Researcher: The target is an anti-sigma factor antagonist from Bacillaceae.

Target sequence: MIQLSYSISGEHIVIQLSGDLDIESTELIEQELIPMLEKYQSIRLDFEKVLFVDSSGIGILMFLVQTLQEQNKEITICNVTAEVMEVLKLLQIPEILGESIFA

Starting nanobody: QLQLVESGGGLVQAGGSLRLSCTASGSTIWMGWFRQGPGKEREFVAVILVIGGRTYYVDSVKGRFTISRDNAKNTLYLQMNSLKSEDTAVYYCAALDANSIPGLYWGKGTRVTVSS

Predicted complex (target, then binder):
């Protein structure tokens, strides 16, 4: 189960994700996070406390990133652990989403 | 094991069109196309998310290539228009499977040659 906390500065928001990015995260991200982000122009996802990702979690992450990009918002992902980043790289995610998203 | 079978490659003159197909044997999170040109690294071309149908493209193909999927046939398509010699490559179907442990699977590739 993933938990979210927020830090807001003007039109910029930092979302700290904590826990596992998996099938149980999809409802939270689709129903709570995406609607809440409509009013911000710059979003940073802080992955420092993301411990595990599975296929469903990767799918919802990709959906989130593309949704925000289609709305012409700035989206970055920071503090990804080495273990999680290795999984993402093996699955070609940074190449698909854009290497510059990962800060 | 997820199986991916491509078809549709061939020889085409510059400015021409081809449509690639890829059939998957099981459920996927996304399907897409990568390519490897002569003496080059494999590069991302296009991806479609199975749920929601959202797409990503590499900049060099935007406006020329269209990725789409037929849900009923579990088949991915890449419509390639306005082909250029630099599009010459082996095109690989790729997919992230829907199992809880993530697995990336690749087809064997289909060759596209664009002649001037």
């Amino acid at each position: 189960m993933i938990q979210l906390s927020y830090s807001i500065s003007g039109e910029h928001i930092v979302i700290q994700l904590s826990g596992d990015l998996d099938i149980e995260s999809t409802e939270l991200i689709e129903q709570e996070l995406i609607p809440m982000l409509e009013k911000y122009q710059s979003i940073r996802l802080d992955f420092e406390k993301v411990l595990f990702v599975d296929s469903s979690g990767i799918g919802i992450l990709m959906f989130l990133v593309q949704t925000l990009q289609e709305q012409n918002k700035e989206i970055t992902i920071c503090n990804v652990t080495a273990e999680v980043m290795e999984v993402l790289k093996l699955l070609q995610i940074p190449e698909i989403l854009g290497e510059s998203i990962f800060a | 094991q997820l199986q991916l079978v491509e078809s549709g490659g061939g020889l085409v003159q510059a400015g021409g069109s081809l449509r690639l197909s890829c059939t998957a044997s099981g459920s996927t999170i996304w399907m897409g196309w990568f390519r490897q040109g002569p003496g080059k690294e494999r590069e991302f071309v296009a991806v479609i998310l199975v749920i929601g149908g959202r797409t990503y493209y590499v900049d060099s193909v935007k406006g020329r290539f269209t990725i789409s999927r037929d849900n009923a046939k579990n088949t991915l398509y890449l419509q390639m228009n306005s082909l250029k010699s630099e599009d010459t490559a082996v095109y690989y179907c790729a997919a992230l499977d829907a199992n809880s442990i993530p697995g990336l699977y690749w087809g064997k590739g289909t060759r596209v040659t664009v002649s001037s």

Modeller: All structures and binding effects here come from computation rather than measurement.

Researcher: The first step is Ser100→Gly + Gly103→Pro in the binder. The serine grazes target Asp54 and Ser55, the glycine target Ser55 and Leu91. Does the binder become less sticky?

Modeller: Yes, it is predicted to be less sticky, and no reliable pose emerges. Neither original residue makes much contact, so altered loop shape may be responsible.

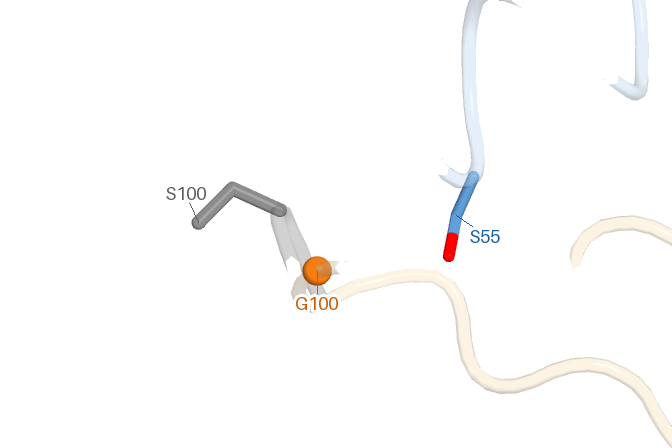
Ser100→Gly near target Ser55, with the old side chain gray, the new orange and target residues blue. Here and below, any dashes link polar atoms that lie close in one sampled model; the text follows the consensus of the predictions, so the two can differ.

Researcher: Binder Thr55 hydrogen-bonds through its backbone to target Gln66. Is Thr55→Tyr good or bad for binding?

Modeller: Neither, by prediction, so the starting design remains the running best. Tyrosine keeps the bond, probably because it needs only the backbone.

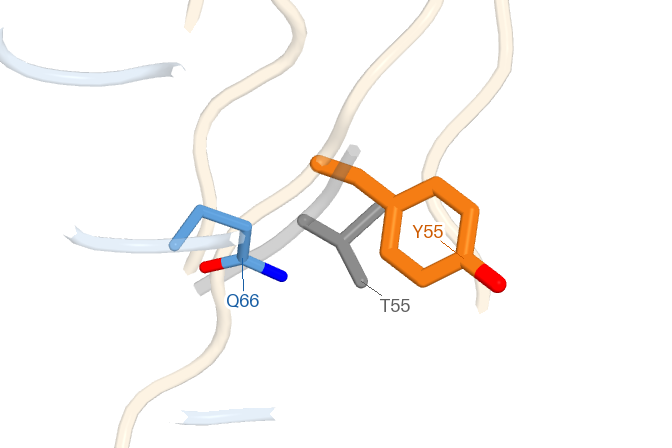
Thr55→Tyr beside target Gln66.

Researcher: Binder Ile29 rests against target Ser55, and binder Val47 against target Ile96. Summarise the consequence of Ile29→His + Val47→Trp.

Modeller: Greatly reduced predicted binding, with no dependable pose. Tryptophan may be too bulky for valine's space, though the histidine could also contribute.

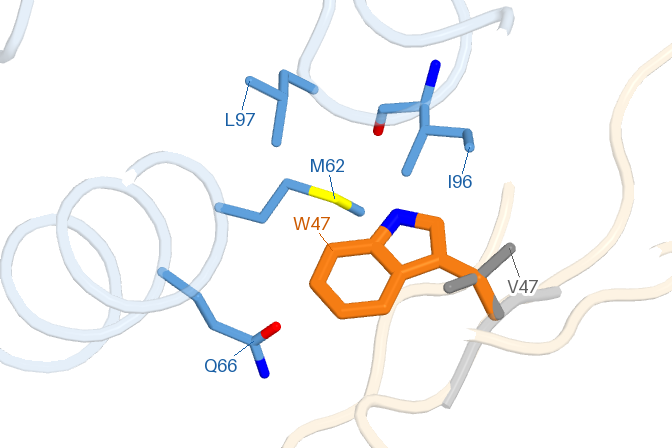
Val47→Trp overlaid on the earlier pose, with target Met62, Gln66, Ile96 and Leu97.

Researcher: In Trp30→Arg + Thr55→Ile, the outgoing tryptophan contacts target Met62 and Ile96, and the threonine's backbone bonds to target Gln66. Is this worth synthesizing for tighter binding?

Modeller: No, it is expected to bind far worse. Its placement is uncertain. Burying a charge among hydrophobic side chains is a plausible cause, although arginine is not tested alone.

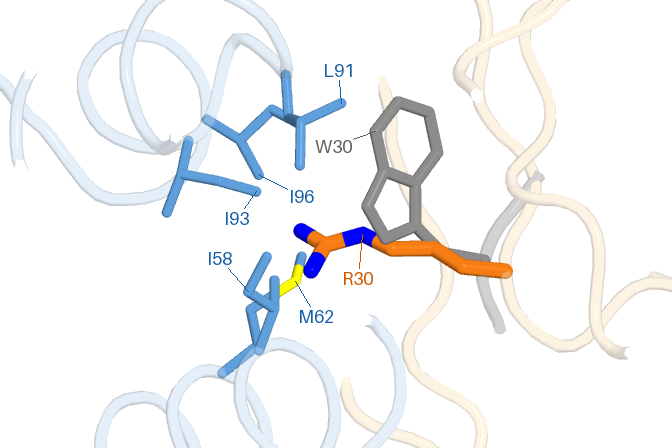
Trp30→Arg overlaid on the earlier pose, with target Ile58, Met62, Leu91, Ile93 and Ile96.

Researcher: Binder Pro102 lies against target Asp54, Ile58 and Leu91, and binder Leu104 shares that leucine. Would one anticipate weaker binding from Pro102→Asn + Leu104→Phe?

Modeller: Yes, much weaker binding is anticipated, without a convincing pose. Polar asparagine may suit the patch poorly, or phenylalanine may crowd it.

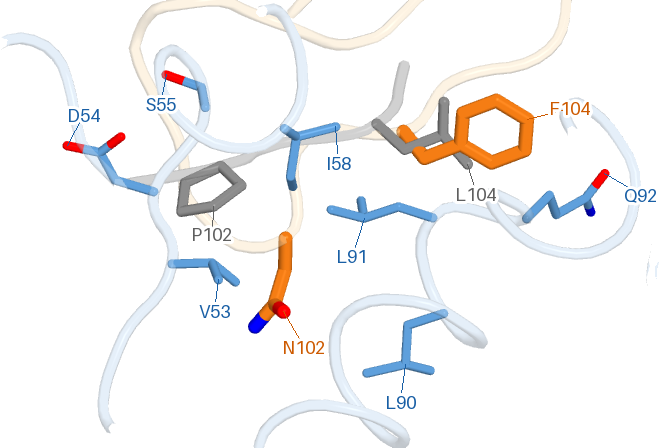
Pro102→Asn + Leu104→Phe with target Val53, Asp54, Ser55, Ile58, Leu90, Leu91 and Gln92.

Researcher: Binder Leu49 touches target Met62 and Phe63, while binder Leu104 touches target Leu91. Does Leu49→Phe + Leu104→Arg make the binder less sticky?

Modeller: Yes, far less sticky in the prediction, and the new contacts cannot be assigned. Charge beside the target's leucine and extra bulk at binder position 49 are both suspects.

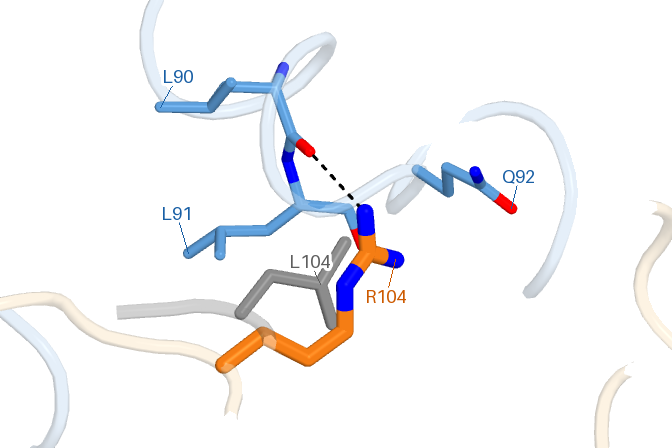
Leu104→Arg with target Leu90, Leu91 and Gln92.

Researcher: Binder Ile29 leans on target Ser55, to which binder Asn99 makes a backbone hydrogen bond. Good or bad: Ile29→Leu + Asn99→Gly?

Modeller: Bad for predicted binding, with no trustworthy pose. Glycine may loosen the loop holding that serine, or leucine's different branching may fit less well.

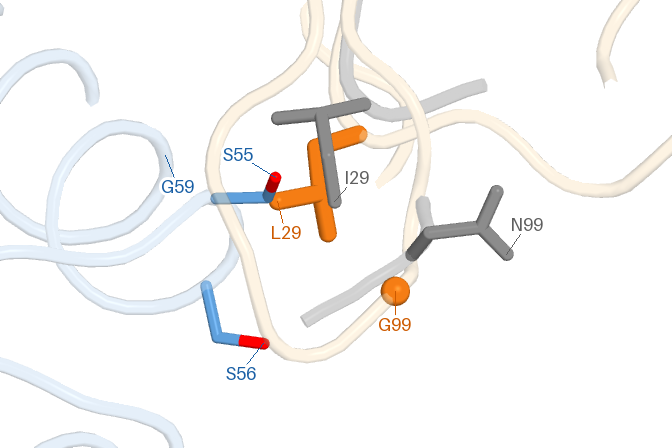
Ile29→Leu + Asn99→Gly with target Ser55, Ser56 and Gly59.

Researcher: Next is Arg54→Gly + Tyr56→Gln. The arginine contacts target Phe63, Gln66 and Thr67, hydrogen-bonds to that threonine and forms a salt bridge with target Glu70. The tyrosine bonds to target Met62's backbone and contacts target Gln66, Ile96 and Leu97. What is the consequence?

Modeller: Enhanced predicted binding, making this the running best. Glycine only brushes target Gln66, while the new glutamine rests on it and hydrogen-bonds to target Gln69. Binder Ile51 now reaches target Phe63. With so much lost, the contacts do not readily explain the gain; perhaps glycine lets the loop settle better.

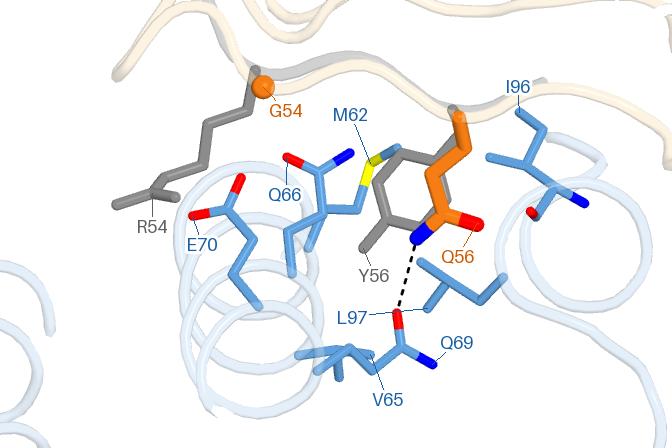
Arg54→Gly + Tyr56→Gln with target Met62, Val65, Gln66, Gln69, Glu70, Ile96 and Leu97.

Researcher: Binder Leu49 now sits against target Met62, Phe63 and Gln66. Is Leu49→Asp worth making?

Modeller: No, computed binding is far worse, and no clear pose remains. This lone replacement suggests that the largely hydrophobic patch cannot repay the cost of stripping water from a carboxylate.

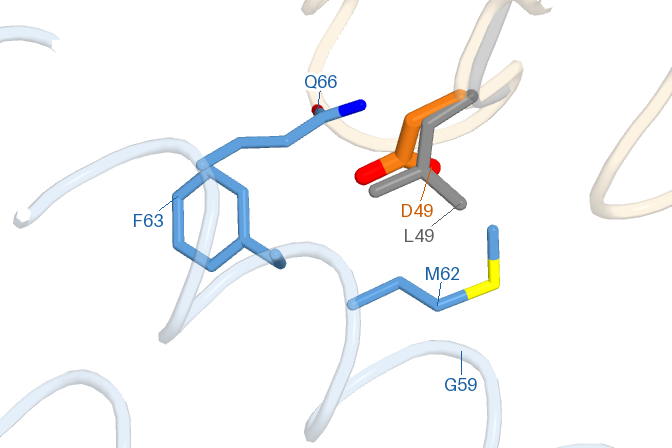
Leu49→Asp overlaid on the earlier pose, with target Gly59, Met62, Phe63 and Gln66.

Researcher: Binder Trp30 contacts target Met62 and Ile96. Should Trp30→Phe bind less well than the running best?

Modeller: No, better binding is expected, and the replacement is carried forward. Phenylalanine keeps both contacts and adds target Ile93. Binder Leu96, Pro102 and Leu104 gain target Ser55, Val87 and Gln92, respectively. The smaller ring probably lets the surfaces sit closer.

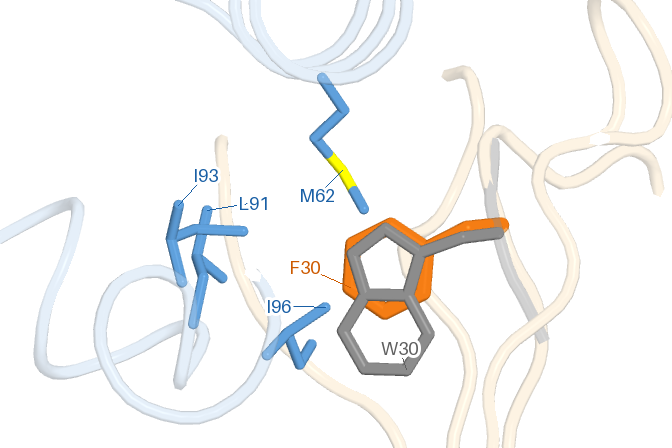
Trp30→Phe with target Met62, Leu91, Ile93 and Ile96.

Researcher: Binder Thr55 now only skims target Gln66. Is the binder less sticky with Thr55→Pro?

Modeller: Yes, much less, as modelled, and its pose is unresolved. Since tyrosine is tolerated here, the likely problem is proline's constrained backbone and missing amide hydrogen, which could distort the strand.

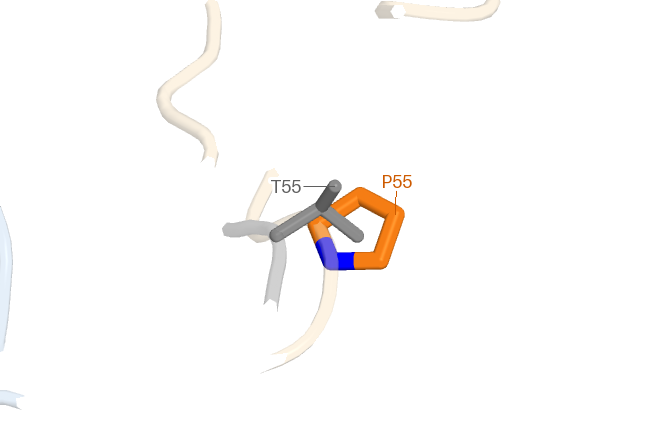
Thr55→Pro overlaid on the earlier pose, with no target residue close enough to draw.

Researcher: Binder Ile29 touches target Ser55; binder Gln56 touches target Gln66 and hydrogen-bonds to target Gln69. Good or bad: Ile29→Val + Gln56→Tyr?

Modeller: Good, by prediction, and both enter the running best. Valine keeps the serine contact. The restored tyrosine lies against target Gln66, Ile96 and Leu97, hydrogen-bonding to target Gln69 and the backbone of target Gln66. Combining a ring with a hydroxyl may help, though valine's share cannot be separated.

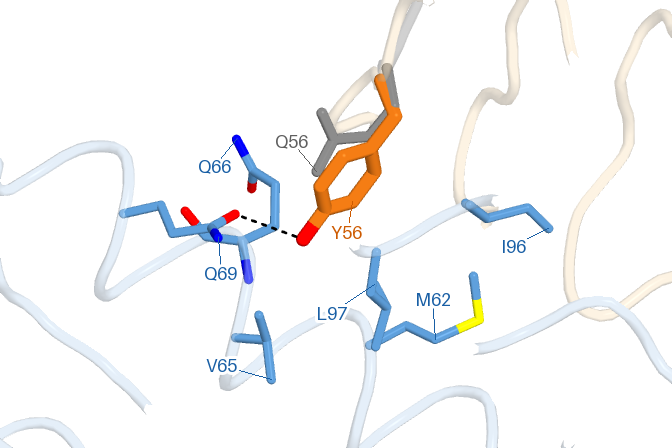
Gln56→Tyr with target Met62, Val65, Gln66, Gln69, Ile96 and Leu97.

Researcher: Binder Gly54 grazes target Gln66, and binder Leu96 meets target Ser55, Ile58 and Leu91. Summarise the effect of Gly54→Gln + Leu96→Ile.

Modeller: Sharply reduced predicted binding, with no credible pose. Isoleucine branches nearer the backbone and may fit badly, or losing glycine may strain its loop.

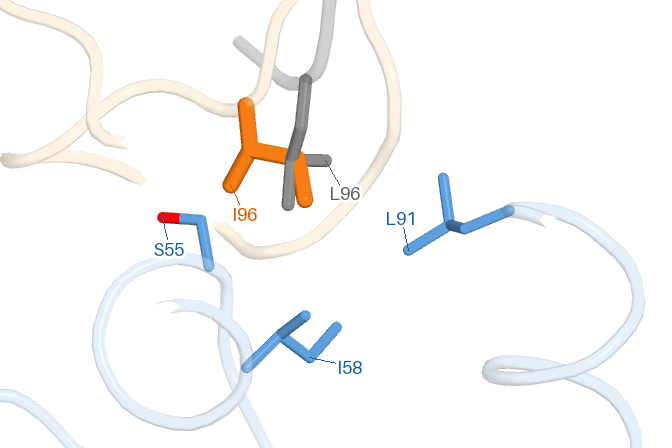
Leu96→Ile with target Ser55, Ile58 and Leu91.

Researcher: In the running best, binder Val29 contacts target Ser55 and binder Pro102 contacts target Asp54. Is Val29→Leu + Pro102→Tyr worth synthesizing?

Modeller: No, it is predicted to bind worse. Leucine retains the serine, but tyrosine finds no steady partner. Binder Leu49, Ser100 and Ile101 gain contacts with target Gln66, Ser55 and Asp54, respectively, while binder Leu96 loses target Ile58. That hydrophobic loss may outweigh the gains.

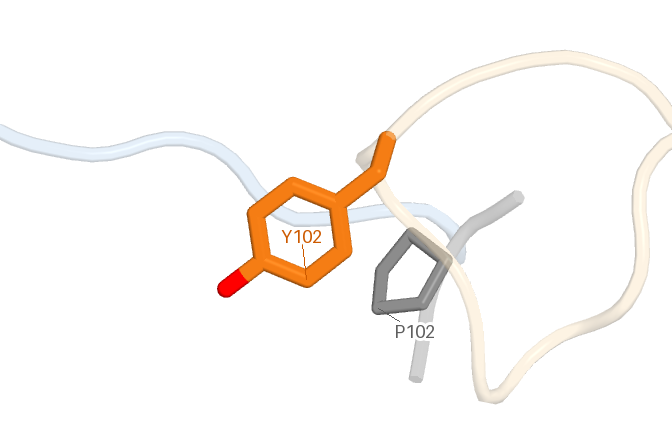
Pro102→Tyr, with the old binder overlaid on the new pose and no target residue near enough to draw.

Researcher: Binder Phe30 nestles against target Met62, Ile93 and Ile96, and binder Ser100 brushes target Ser55. Would one anticipate weaker binding from Phe30→Leu + Ser100→Asp?

Modeller: Yes, far weaker binding is anticipated. Leucine keeps only target Met62; binder Phe34 loses target Ile96, and binder Tyr56 its bond to target Gln69. Binder Asp100 and Thr55 gain backbone bonds to target Ser55 and Gln66, respectively, but these apparently cannot replace the lost packing.

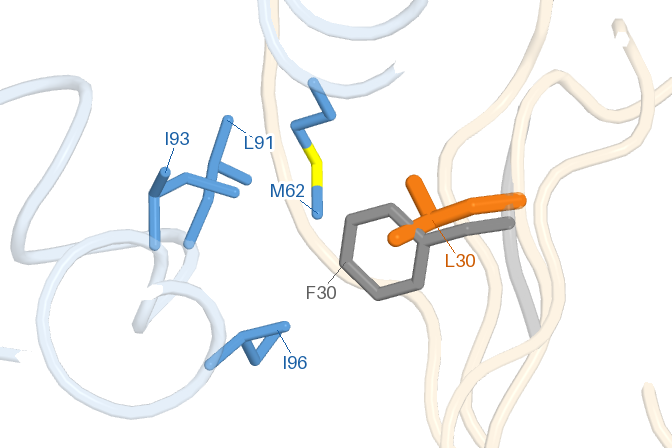
Phe30→Leu with target Met62, Leu91, Ile93 and Ile96.

Researcher: Phe30→Val + Asp97→Leu changes that same ring and an aspartate whose backbone bonds to target Ser55. Does stickiness fall?

Modeller: Yes, predicted stickiness falls. Leucine preserves the backbone bond, but valine scarcely reaches target Gly59 and Met62. Binder Val29 loses target Ser55, binder Phe34 loses target Ile96, and binder Phe44 loses its backbone bond to target Glu95. Valine is probably too small to fill the ring's place.

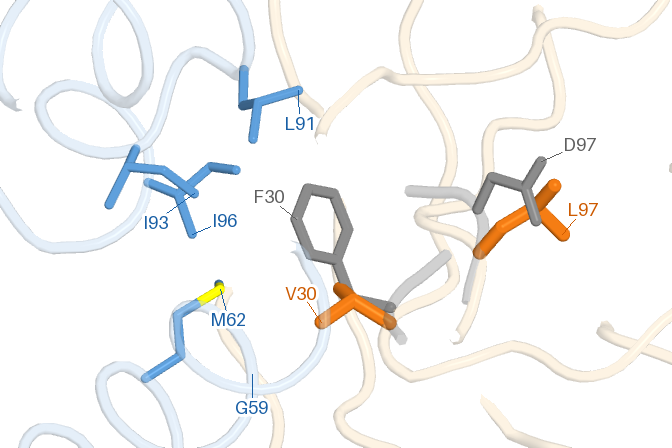
Phe30→Val + Asp97→Leu with target Gly59, Met62, Leu91, Ile93 and Ile96.

Researcher: Binder Val47 touches target Ile96, and binder Ile51 touches target Phe63. Good or bad: Val47→Met + Ile51→Val?

Modeller: Bad, as computed. Methionine keeps its contact, but the new valine merely skims target Glu30 and Phe63. Binder Tyr56 trades its bond with target Gln69 for target Met62's backbone, and binder Thr55 gains a backbone bond to target Gln66. Thinner packing or a shift caused by methionine could explain the decline.

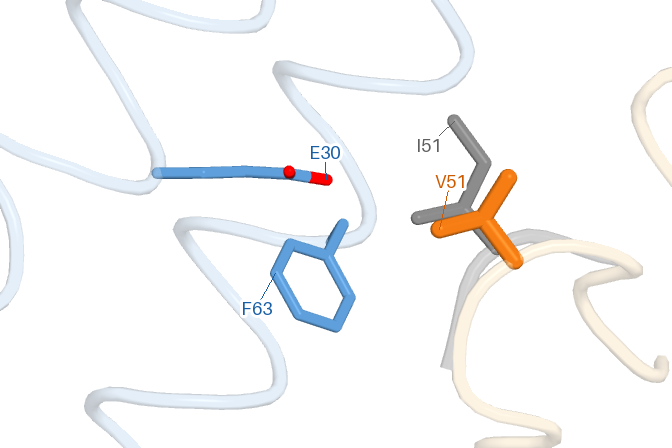
Ile51→Val with target Glu30 and Phe63.

Researcher: Binder Pro102 still rests on target Asp54. What is the consequence of Pro102→Val?

Modeller: Enhanced predicted binding, so it joins the running best. Valine itself only grazes target Leu90. However, binder Ile101 gains target Asp54, binder Ser100 a backbone bond to target Ser55, and binder Leu49 contact with target Gln66. The benefit looks indirect: the variant with tyrosine here shows these gains too, but this one keeps binder Leu96 on target Ile58.

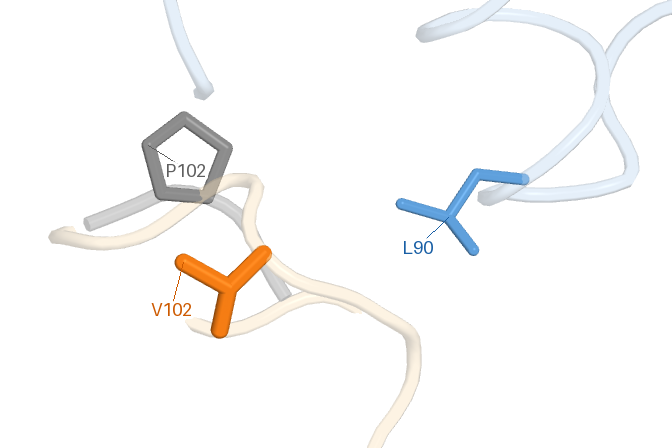
Pro102→Val near target Leu90, with the old binder overlaid on the new pose.

Researcher: Binder Leu96 contacts target Ile58 and Leu91, and binder Gly103 lightly touches target Leu90 and Leu91. Should Leu96→Lys + Gly103→Ala bind less well?

Modeller: Yes, much weaker binding is expected, with no reliable pose. Lysine probably brings charge into a hydrophobic patch, though alanine might also crowd the loop.

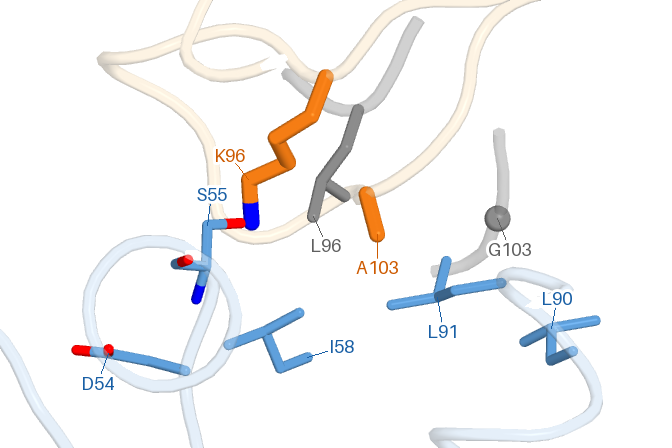
Leu96→Lys + Gly103→Ala overlaid on the earlier pose, with target Asp54, Ser55, Ile58, Leu90 and Leu91.

Researcher: Which design is best overall?

Modeller: The one carrying Ile29→Val + Trp30→Phe + Arg54→Gly + Pro102→Val. It is predicted to bind far better than the start, with a confidently modelled interface.

Its sequence: QLQLVESGGGLVQAGGSLRLSCTASGSTVFMGWFRQGPGKEREFVAVILVIGGGTYYVDSVKGRFTISRDNAKNTLYLQMNSLKSEDTAVYYCAALDANSIVGLYWGKGTRVTVSS

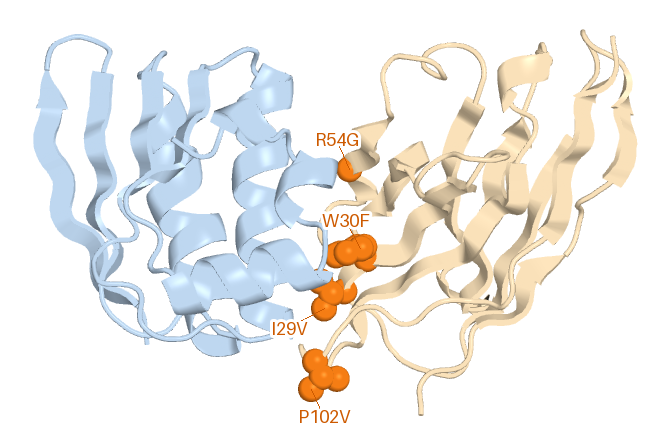
The final complex, with the target pale blue, the binder pale orange and side chains that differ from the start as orange spheres.

Researcher: What does this target want from a binder?

Modeller: The predictions favor well-fitted hydrophobic side chains over its helices. At binder position 30 they prefer phenylalanine, against target Met62, Ile93 and Ile96; tryptophan does worse, as do pairs containing leucine or valine there. Binder Phe34, Phe44 and Val47 also surround target Ile96. Binder Leu49 and Ile51 cover target Met62 and Phe63, while binder Leu96, Ile101 and Leu104 gather around target Leu91.

For polar contacts, they favor binder Tyr56 bonding to target Gln66 and Gln69, with backbone bonds from binder Phe44 to target Glu95 and from binder Asp97 and Ser100 to target Ser55. Valine suits binder position 102, while binder Val29 and Gly54 are supported only by paired replacements.

They disfavor aspartate at binder position 49 and proline at 55. Less certainly, because those replacements come in pairs, they also disfavor charge at binder positions 30, 96 and 104, and extra bulk at 47 or 102.